# Refining a nanobody against an IS110-like transposase domain

Target, the transposase IS110-like N-terminal domain-containing protein from Hyphomicrobiales (possibly one domain of it): MDEITRIGMDTSKHVFQLHGVNAAEEVVLRKKLRRSQMIAFFEQMPPTVIAIEACGGSHYWARFLSSFGHEVKLIAPQLAKVYVRRGKNDAADAEALCEAASRPTMRFVPVKTAEQQAALMLVGVRERLILNRIGLP

Starting binder, a nanobody, with both chains numbered sequentially: QVQLQESGGGLVQPGGSLRLSCAASGSISSFNALGWYRQPPGKQREWVATIRSSGSISYADSVKGRFAISRDNAKNTVYLQMNDLKPEDTAVYYCNAASIYGSSWGQGTQVTVSS

Modelled complex:
């Protein structure tokens, strides 16, 4: 019912856990997506703030999701962990990212371009691995 | 990689209109998102509008109600109709075509709104 204004997204190799809140900070989304569901889900969503832990393939996802108009914010793992209440699981991590992104003092990691990432590794290898993880031919 | 070329920029008075075109060297129907961005003088590039492969459209708050994005798949062209232009709309406007495999940017077209 209520429009989502901010999402924390915990990423793993195969699963994406979402925690979304509305403008009143009420939880309105708790969802687990497989890699194959990511495009359709975010393509249909109005522009939203999306917080992701800065690691692995998150820079790729930040670039791609931004192409839909979403504002993607990358949070260093050590800063995100401050907001984990108890237990360690994907849902708690997604909630922590959603909370961390709301803090006025949070410092976000700049999103790297594909060229910047390619310069740190063999040409095309990292991009190929990311594409394989999202299940496309 | 698809090549993109913007056109239609120019000098216009406040309140005026311009229509930008972005011609692609190949099919645009396979991209997940087609969008317009702009870089005002001395500022970072900012998002303006997106049309997604589903047909859904989104705009930045600063241009809602004044700008309209559209596409013509047969002509491999993306458009940005800009109405009620204001001095703060002055920028280089860039077209972007994005898929899960990567994205392509145009070279940009200058829009200047000045009395």
């Amino acid at each position: 019912m209520d429009e989502i204004t901010r999402i924390g997204m915990d990423t793993s190799k195969h699963v994406f856990q979402l925690h979304g809140v509305n403008a009143a900070e009420e939880v309105v989304l708790r969802k687990k997506l497989r890699r194959s569901q990511m495009i359709a889900f975010f393509e249909q969503m109005p522009p939203t703030v999306i917080a992701i832990e800065a690691c692995g393939g998150s820079h790729y996802w930040a670039r791609f999701l931004s192409s839909f108009g979403h504002e993607v914010k990358l949070i260093a793992p050590q800063l995100a962990k401050v907001y984990v209440r108890r237990g360690k699981n994907d849902a708690a991590d997604a909630e922590a990212l959603c909370e961390a992104a709301s803090r006025p003092t949070m410092r976000f990691v700049p999103v790297k371009t594909a060229e910047q990432q390619a310069a740190l590794m063999l040409v095309g290898v990292r991009e190929r691995l990311i594409l394989n993880r999202i299940g496309l031919p | 990689q698809v090549q993109l070329q913007e056109s239609g920029g120019g000098l216009v008075q406040p309140g005026g209109s311009l229509r930008l075109s972005c011609a692609a060297s190949g099919s645009i129907s396979s991209f997940n998102a087609l969008g317009w961005y702009r870089q005002p003088p001395g500022k970072q590039r900012e998002w303006v509008a997106t049309i997604r492969s589903s047909g859904s459209i989104s705009y930045a708050d600063s241009v809602k109600g004044r700008f309209a994005i559209s596409r013509d798949n047969a002509k491999n062209t993306v458009y940005l109709q800009m109405n009620d232009l204001k001095p703060e709309d002055t920028a280089v406007y860039y077209c972007n075509a994005a898929s899960i495999y990567g994205s392509s940017w145009g070279q940009g077209t200058q829009v200047t709104v000045s009395s």

Every structure and every binding outcome described here comes from a prediction model, not from a laboratory measurement.

## Step 1: Asn32Asp

The first substitution is in CDR1 of the binder. Asn32 lies against two aromatic residues of the target, Phe64 and Phe68. Asp is nearly the same size but carries a negative charge.

Note re Asn32Asp: it greatly weakens predicted affinity for the target. The model no longer finds a reliable placement for Asp32, so no new contacts can be read. A likely reason is that a full charge sits poorly against two phenylalanines. The starting design remains the running best.

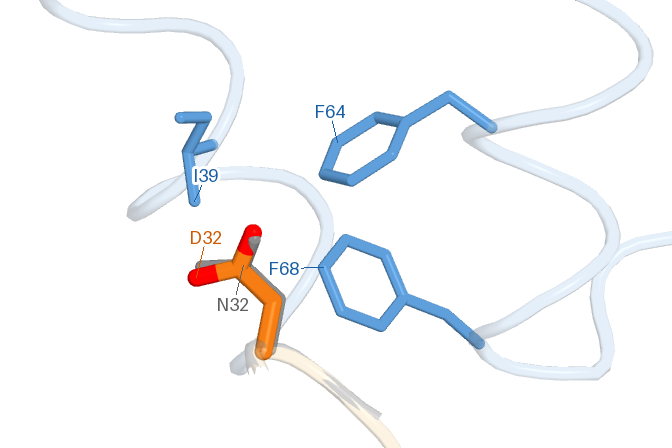
Binder substitution Asn32Asp near target residues Ile39, Phe64 and Phe68, with the old side chain in gray, the new one in orange and the target in blue. Throughout, dashed lines are the polar contacts of just the one model drawn; some don't hold up in repeat predictions, and the text doesn't count them.

## Step 2: Asn32Ile/Ala33Arg

Two neighbours in CDR1 change together. Asn32 touches the target's Phe64 and Phe68, while the small Ala33 sits against the target's Ser67 and Phe68. Ile makes position 32 greasy, and Arg makes position 33 long and positively charged.

Introduced into the binder, Asn32Ile/Ala33Arg gives a predicted affinity that is severely compromised. Neither new residue has a dependable position in the model. The bulk and charge of Arg33 may be too much for a spot that held only a methyl group, but the pair doesn't show which change matters more. The running best stays as it was.

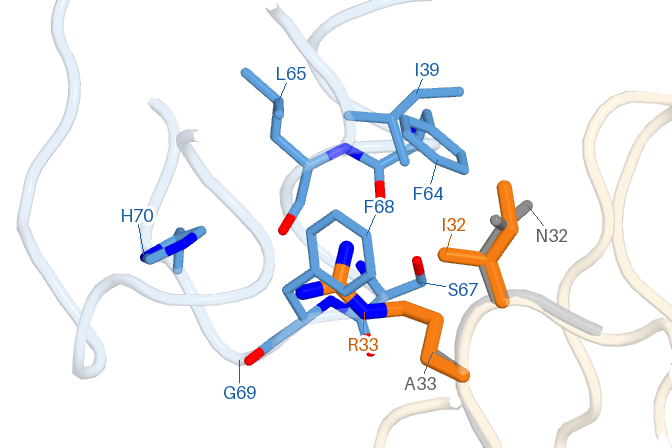
Binder substitutions Asn32Ile and Ala33Arg near target residues Phe64, Ser67 and Phe68.

## Step 3: Ser58Asp/Ile100Val

This step joins two distant positions. Ser58, in CDR2, rests on the target's Pro47. Ile100, in CDR3, lies among the target's Ile39, Phe64, Ile134 and Leu136, and its backbone hydrogen-bonds to Tyr60. Asp adds a charge at 58, while Val trims one carbon at 100.

The Ser58Asp/Ile100Val variant, modelled in complex with the target, is seemingly a much weaker binder. Both contacts become unreadable because the pose is uncertain. The charge beside a proline and the lost hydrophobic bulk are both possible causes, and this pair can't separate them. The running best is unchanged.

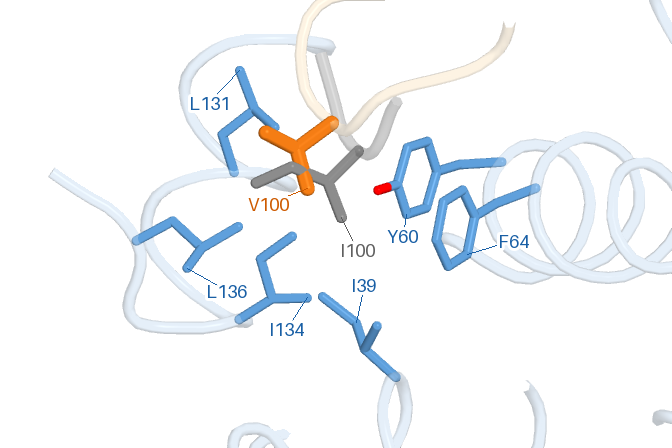
Binder substitution Ile100Val near target residues Ile39, Tyr60, Phe64, Ile134 and Leu136.

## Step 4: Ile100Lys

Position 100 now changes alone. The same Ile100, surrounded by the target's hydrophobic side chains, gives way to Lys, which is long and positively charged.

Ile100Lys seems to diminish predicted affinity drastically. The model can't place Lys100 with confidence. The plain inference is that a charged side chain is a poor match for the greasy surface formed by the target's Ile39, Phe64, Ile134 and Leu136. The starting design is still the one to build on.

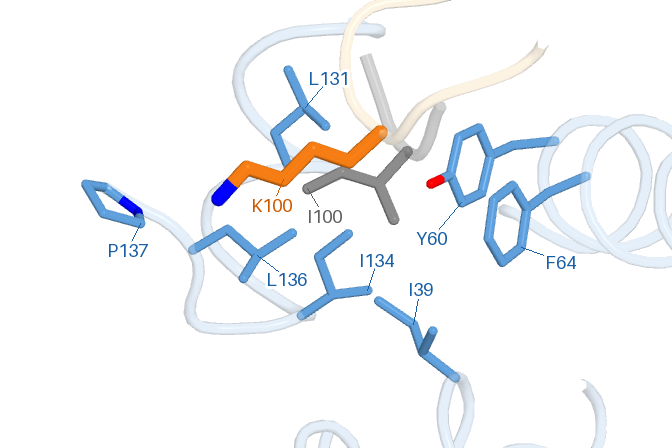
Binder substitution Ile100Lys near target residues Ile39, Phe64, Ile134 and Leu136.

## Step 5: Ser54Asn

Ser54, in CDR2, meets the target's Glu43 twice: its backbone and its side chain each form a hydrogen bond. Asn is also polar and uncharged, but larger.

Note re Ser54Asn: it improves predicted affinity for the target. The backbone hydrogen bond to Glu43 remains. The side-chain hydrogen bond is no longer seen, and Asn54 instead lies against Glu43. The larger side chain probably offers more surface for that contact. Ser54Asn is carried forward, and the design containing it becomes the running best.

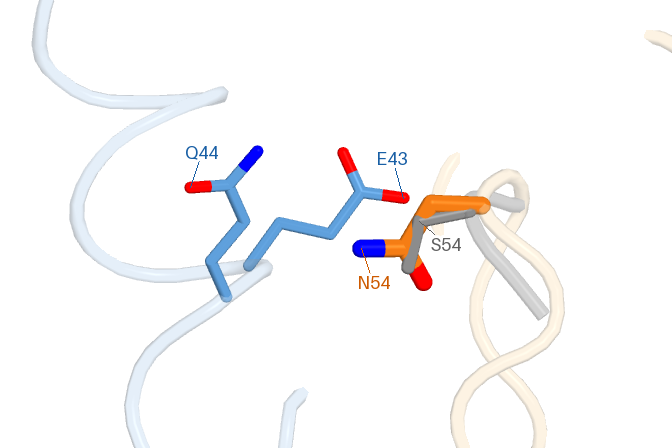
Binder substitution Ser54Asn near target residues Glu43 and Gln44.

## Step 6: Asn54Ser/Ala98Gln

Here Asn54 returns to Ser, while Ala98 in CDR3 becomes Gln. Asn54 contacts the target's Glu43 through its backbone and side chain. Ala98 makes only marginal contact with the target's Ser67, and Gln is much larger and polar.

Introduced into the binder, Asn54Ser/Ala98Gln gives a predicted affinity that is badly compromised. Neither residue keeps a trustworthy position. Ser54 was placed steadily in the starting design, so the bulk of Gln98 is the likelier source of trouble, though it isn't tested alone. Asn54 and Ala98 both stay in the running best.

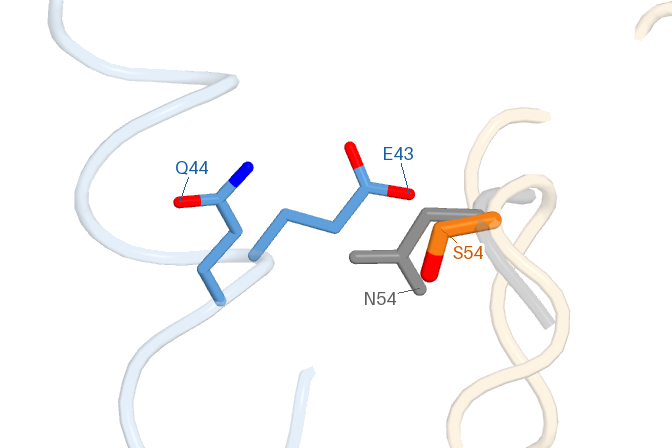
Binder substitution Asn54Ser near target residues Glu43 and Gln44.

## Step 7: Arg52Tyr

Arg52, in CDR2, is among the busiest residues of the interface. Its side chain hydrogen-bonds to the backbone of the target's Glu43 and Phe68 and lies against both residues. Tyr replaces the positive charge with an aromatic ring bearing a hydroxyl.

The Arg52Tyr variant, modelled in complex with the target, is seemingly a far weaker binder. No reliable pose emerges for Tyr52. Losing a positive charge beside the negative Glu43 is a plausible reason. The running best keeps Arg52.

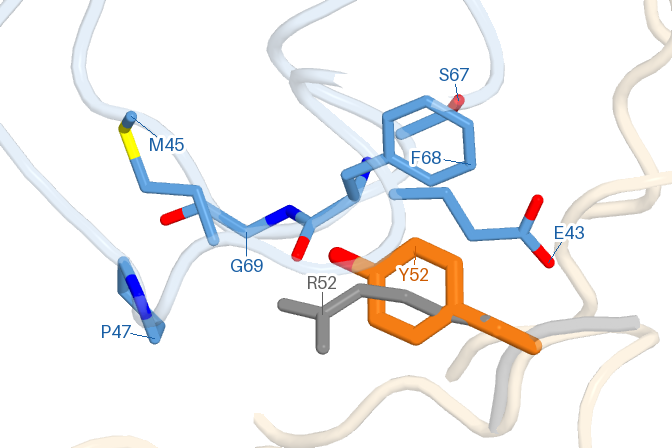
Binder substitution Arg52Tyr near target residues Glu43, Met45 and Phe68.

## Step 8: Ala33Leu

Ala33 in CDR1, resting against the target's Ser67 and Phe68, is now changed alone. Leu is hydrophobic like Ala, but considerably bulkier.

Ala33Leu seems to diminish predicted affinity sharply. The model loses confidence in where residue 33 sits. Since Leu adds size without charge, the likely inference is that space is limited here. Ala33 is retained in the running best.

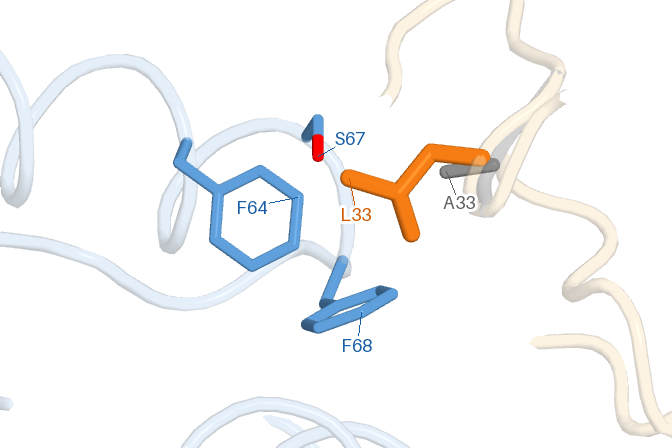
Binder substitution Ala33Leu near target residues Phe64, Ser67 and Phe68.

## Step 9: Thr50Ser/Ser53His

Two CDR2 positions change. The side chain of Thr50 hydrogen-bonds to the backbone of the target's Ser67 and also touches Phe68. Ser53 hydrogen-bonds to the target's Glu43 through both backbone and side chain. Ser keeps the hydroxyl at 50 but drops a methyl, while His brings a larger aromatic ring to 53.

Note re Thr50Ser/Ser53His: together they improve predicted affinity for the target. Ser50 keeps its hydrogen bond to Ser67 but loses the contact with Phe68, and His53 keeps only the backbone bond to Glu43. These listed contacts don't explain the gain, nor can it be assigned to either residue. Both substitutions are carried forward alongside Asn54 as the new running best.

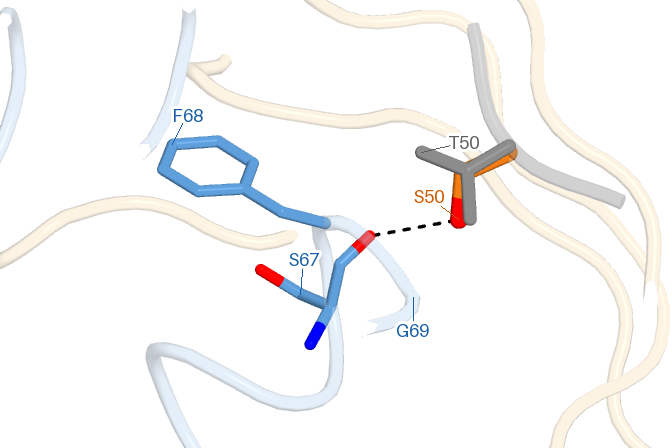
Binder substitution Thr50Ser near target residues Ser67, Phe68 and Gly69.

## Step 10: Ser56Arg/Asn96Glu

Both positions lie at the margin of the interface. Ser56, in CDR2, grazes the target's Glu43, and Asn96, in CDR3, grazes the target's Ser67. The substitutions introduce a positive charge at 56 and a negative one at 96.

Introduced into the binder, Ser56Arg/Asn96Glu gives a predicted affinity that is heavily compromised. The pose is too uncertain to show what either residue does. Arg56 has the opposite charge to nearby Glu43, yet that isn't enough to rescue the pair, and the contacts don't reveal why. The running best is untouched.

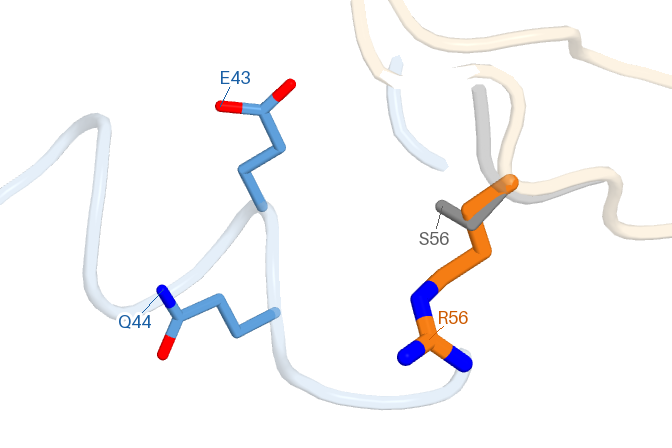
Binder substitution Ser56Arg near target residues Glu43 and Gln44.

## Step 11: Arg52Trp/Ile100Val

In the running best, the side chain of Arg52 hydrogen-bonds to the backbone of the target's Glu43, Met45 and Phe68 and lies against Glu43 and Phe68. Ile100 rests on Ile39 and Phe64, with its backbone bonded to Tyr60. Trp is a large, uncharged aromatic; Val is a slightly shorter hydrophobic.

The Arg52Trp/Ile100Val variant, modelled in complex with the target, is seemingly a much weaker binder. Neither residue is placed confidently. Loss of the charge at 52 may contribute, but the part played by Val100 remains open. Arg52 and Ile100 stay.

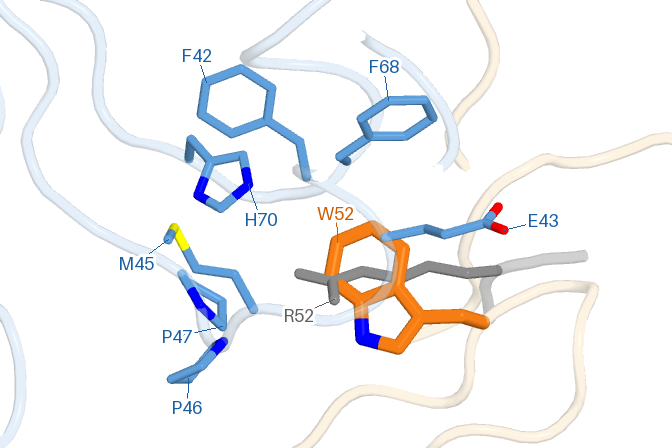
Binder substitution Arg52Trp near target residues Glu43, Met45 and Phe68.

## Step 12: Ser99Thr

Ser99, in CDR3, makes slight contact with the target's Phe64. Thr keeps the hydroxyl and adds one methyl group.

Ser99Thr seems to diminish predicted affinity greatly. The binder shifts on the target, and Thr99 now brushes Ser67 instead. Asn32 gains a hydrogen bond and contact with the target's Ser67 but leaves Phe64. Ala33 leaves Ser67, and Trp47 moves from Gly69 to Pro46. The added methyl may be what disturbs the fit, though gains and losses among the contacts don't account for so large a drop. Ser99 remains in the running best.

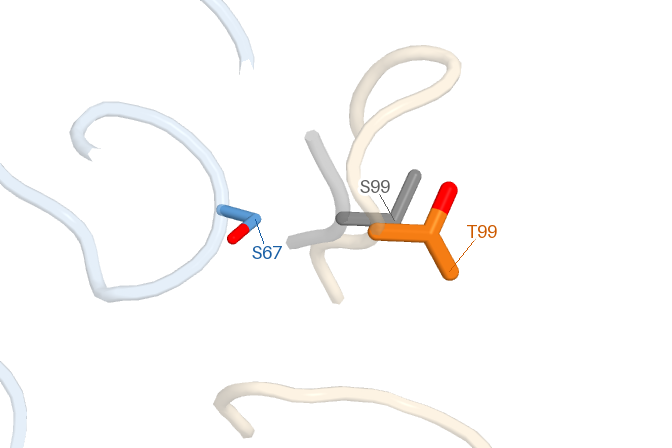
Binder substitution Ser99Thr near target residue Ser67.

## Step 13: Ser50Leu/Asn96Thr

Ser50 hydrogen-bonds through its side chain to the backbone of the target's Ser67, while Asn96 only skims that same residue. Leu is larger and has no polar group; Thr is a smaller polar residue than Asn.

Note re Ser50Leu/Asn96Thr: the pair weakens predicted affinity for the target. Leu50 now lies on Pro47, Thr96 has no steady contact, and the pose shifts. Asn32 and Ala33 gain hydrogen bonds to Ser67, but Asn32 loses Phe64 and Trp47 loses Gly69. Losing the polar group at 50 is a reasonable suspect, not a proven one. The running best is kept.

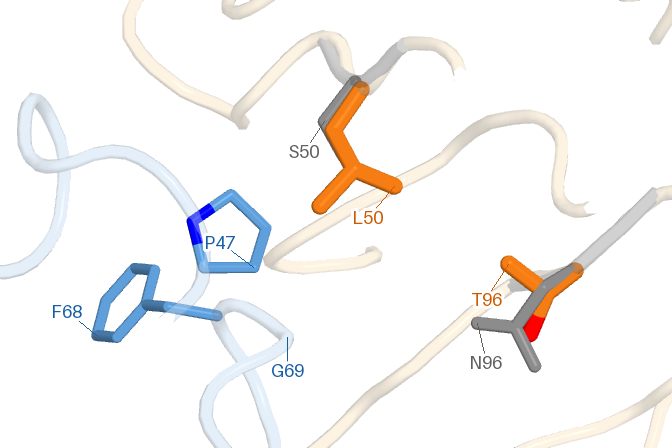
Binder substitutions Ser50Leu and Asn96Thr near target residues Pro47, Phe68 and Gly69.

## Step 14: Arg52Phe

Arg52, with its hydrogen bonds to the backbone of the target's Glu43, Met45 and Phe68, is replaced by Phe, an aromatic with neither charge nor polar group.

Introduced into the binder, Arg52Phe gives a predicted affinity that is severely compromised. Phe52 has no dependable placement. Its side chain can't form the hydrogen bonds that Arg52 made, which probably matters here. Arg52 is kept.

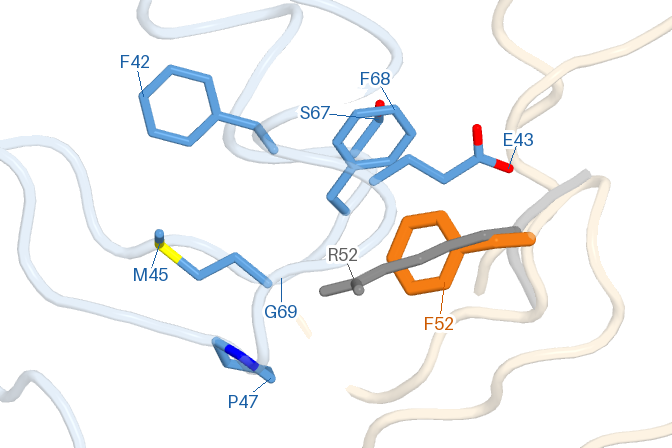
Binder substitution Arg52Phe near target residues Glu43, Met45 and Phe68.

## Step 15: His53Trp

His53, in CDR2, holds the target's Glu43 through a backbone hydrogen bond. Trp is also aromatic, but bulkier.

The His53Trp variant, modelled in complex with the target, is seemingly a far weaker binder. The position of Trp53 can't be trusted, so the fate of the backbone bond is unclear. Excess size is the likeliest explanation. His53 stays in the running best.

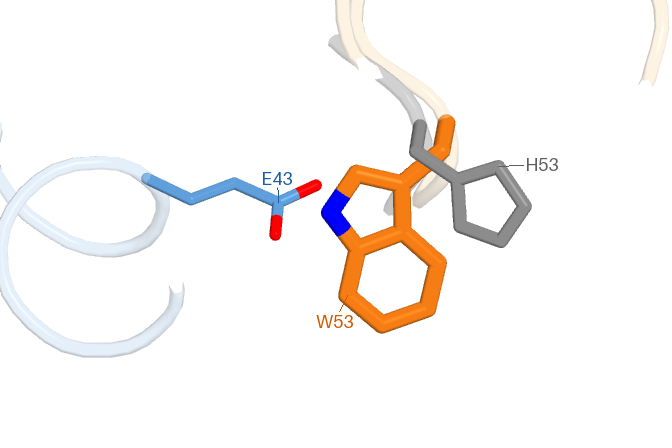
Binder substitution His53Trp near target residue Glu43.

## Step 16: Asn32Arg

Asn32, still lying against the target's Phe64 and Phe68, is replaced by Arg, which is longer and positively charged.

Asn32Arg seems to diminish predicted affinity drastically. Yet Arg32 is visible in the model: it touches Phe64, Ser67 and Phe68 and hydrogen-bonds to Ser67. The cost appears elsewhere as the binder shifts. Ala33 loses Ser67, Trp47 trades Gly69 for Pro47, and Ser50 gives up its hydrogen bond to Ser67. Arg32 may be too large for the original pose. Asn32 remains.

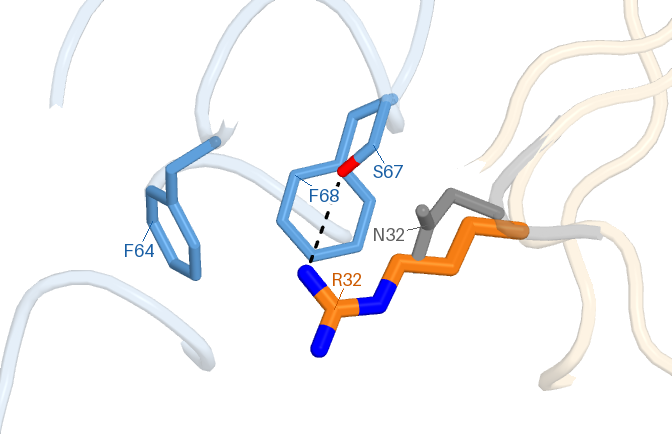
Binder substitution Asn32Arg near target residues Phe64, Ser67 and Phe68.

## Step 17: Ser50Trp/His53Ser

Ser50, bonded to the backbone of the target's Ser67, becomes the very large Trp. His53, whose backbone bonds to the target's Glu43, returns to Ser.

Note re Ser50Trp/His53Ser: the pair greatly weakens predicted affinity for the target. Neither residue settles into a reliable position. Ser53 was well placed in the starting design, so the bulk of Trp50 is the stronger suspect, though the two aren't separated. The running best doesn't change.

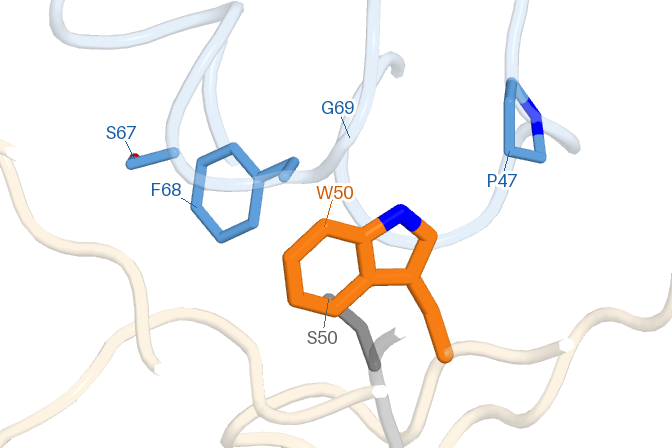
Binder substitution Ser50Trp near target residues Pro47, Ser67, Phe68 and Gly69.

## Step 18: Arg52Gly

Arg52, which reaches the target's Glu43, Met45 and Phe68, is cut back to Gly, which has no side chain.

Introduced into the binder, Arg52Gly gives a predicted affinity that is profoundly compromised. The model offers no dependable pose for Gly52. With the side chain gone, so are all the hydrogen bonds it made, a likely reason for the loss. Arg52 is retained.

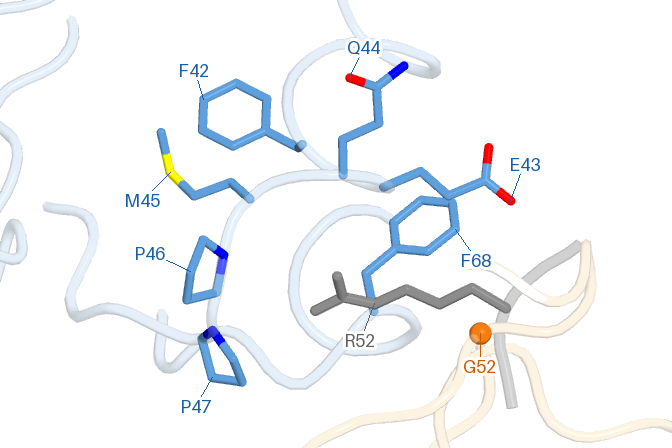
Binder substitution Arg52Gly near target residues Glu43, Met45 and Phe68.

## The final design

The overall best design carries Thr50Ser/Ser53His/Ser54Asn, and its predicted affinity is far better than that of the starting binder: QVQLQESGGGLVQPGGSLRLSCAASGSISSFNALGWYRQPPGKQREWVASIRHNGSISYADSVKGRFAISRDNAKNTVYLQMNDLKPEDTAVYYCNAASIYGSSWGQGTQVTVSS

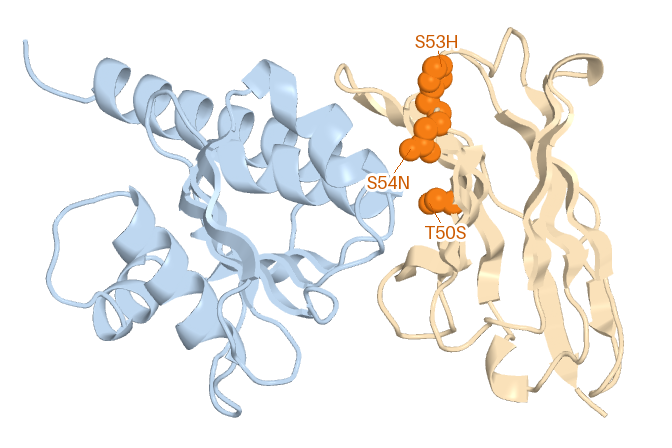
The whole final complex, with the target in pale blue, the binder in pale orange, and the side chains at positions 50, 53 and 54 as orange spheres.

## What this target wants from a binder

The predictions favor keeping Arg at position 52. It bonds to the backbone of the target's Glu43, Met45 and Phe68, and Tyr, Phe and Gly each fail there alone, as does Trp alongside Val100. Neither an aromatic ring nor an empty space substitutes for it.

Beside it, the target's Glu43 favors modest polar residues. Asn at 54 is the one gain seen in isolation. His at 53 belongs to a favorable pair, whereas Trp there is predicted to be harmful. At 50, a small hydroxyl residue that bonds to the backbone of the target's Ser67 looks best; Leu and Trp accompany losses, though only in pairs.

Around the target's Phe64, Ser67 and Phe68, the predictions favor Asn at 32 and a small Ala at 33. Charge at 32 and bulk at 33 are best avoided. In CDR3, Ile100 suits the target's Ile39 and Phe64, and Lys does not; Val is unresolved. Ser99 seems intolerant of even one added methyl.

Substitutions at 56, 58, 96 and 98 were tried only in unfavorable pairs, so caution there is sensible but the individual effects remain unknown.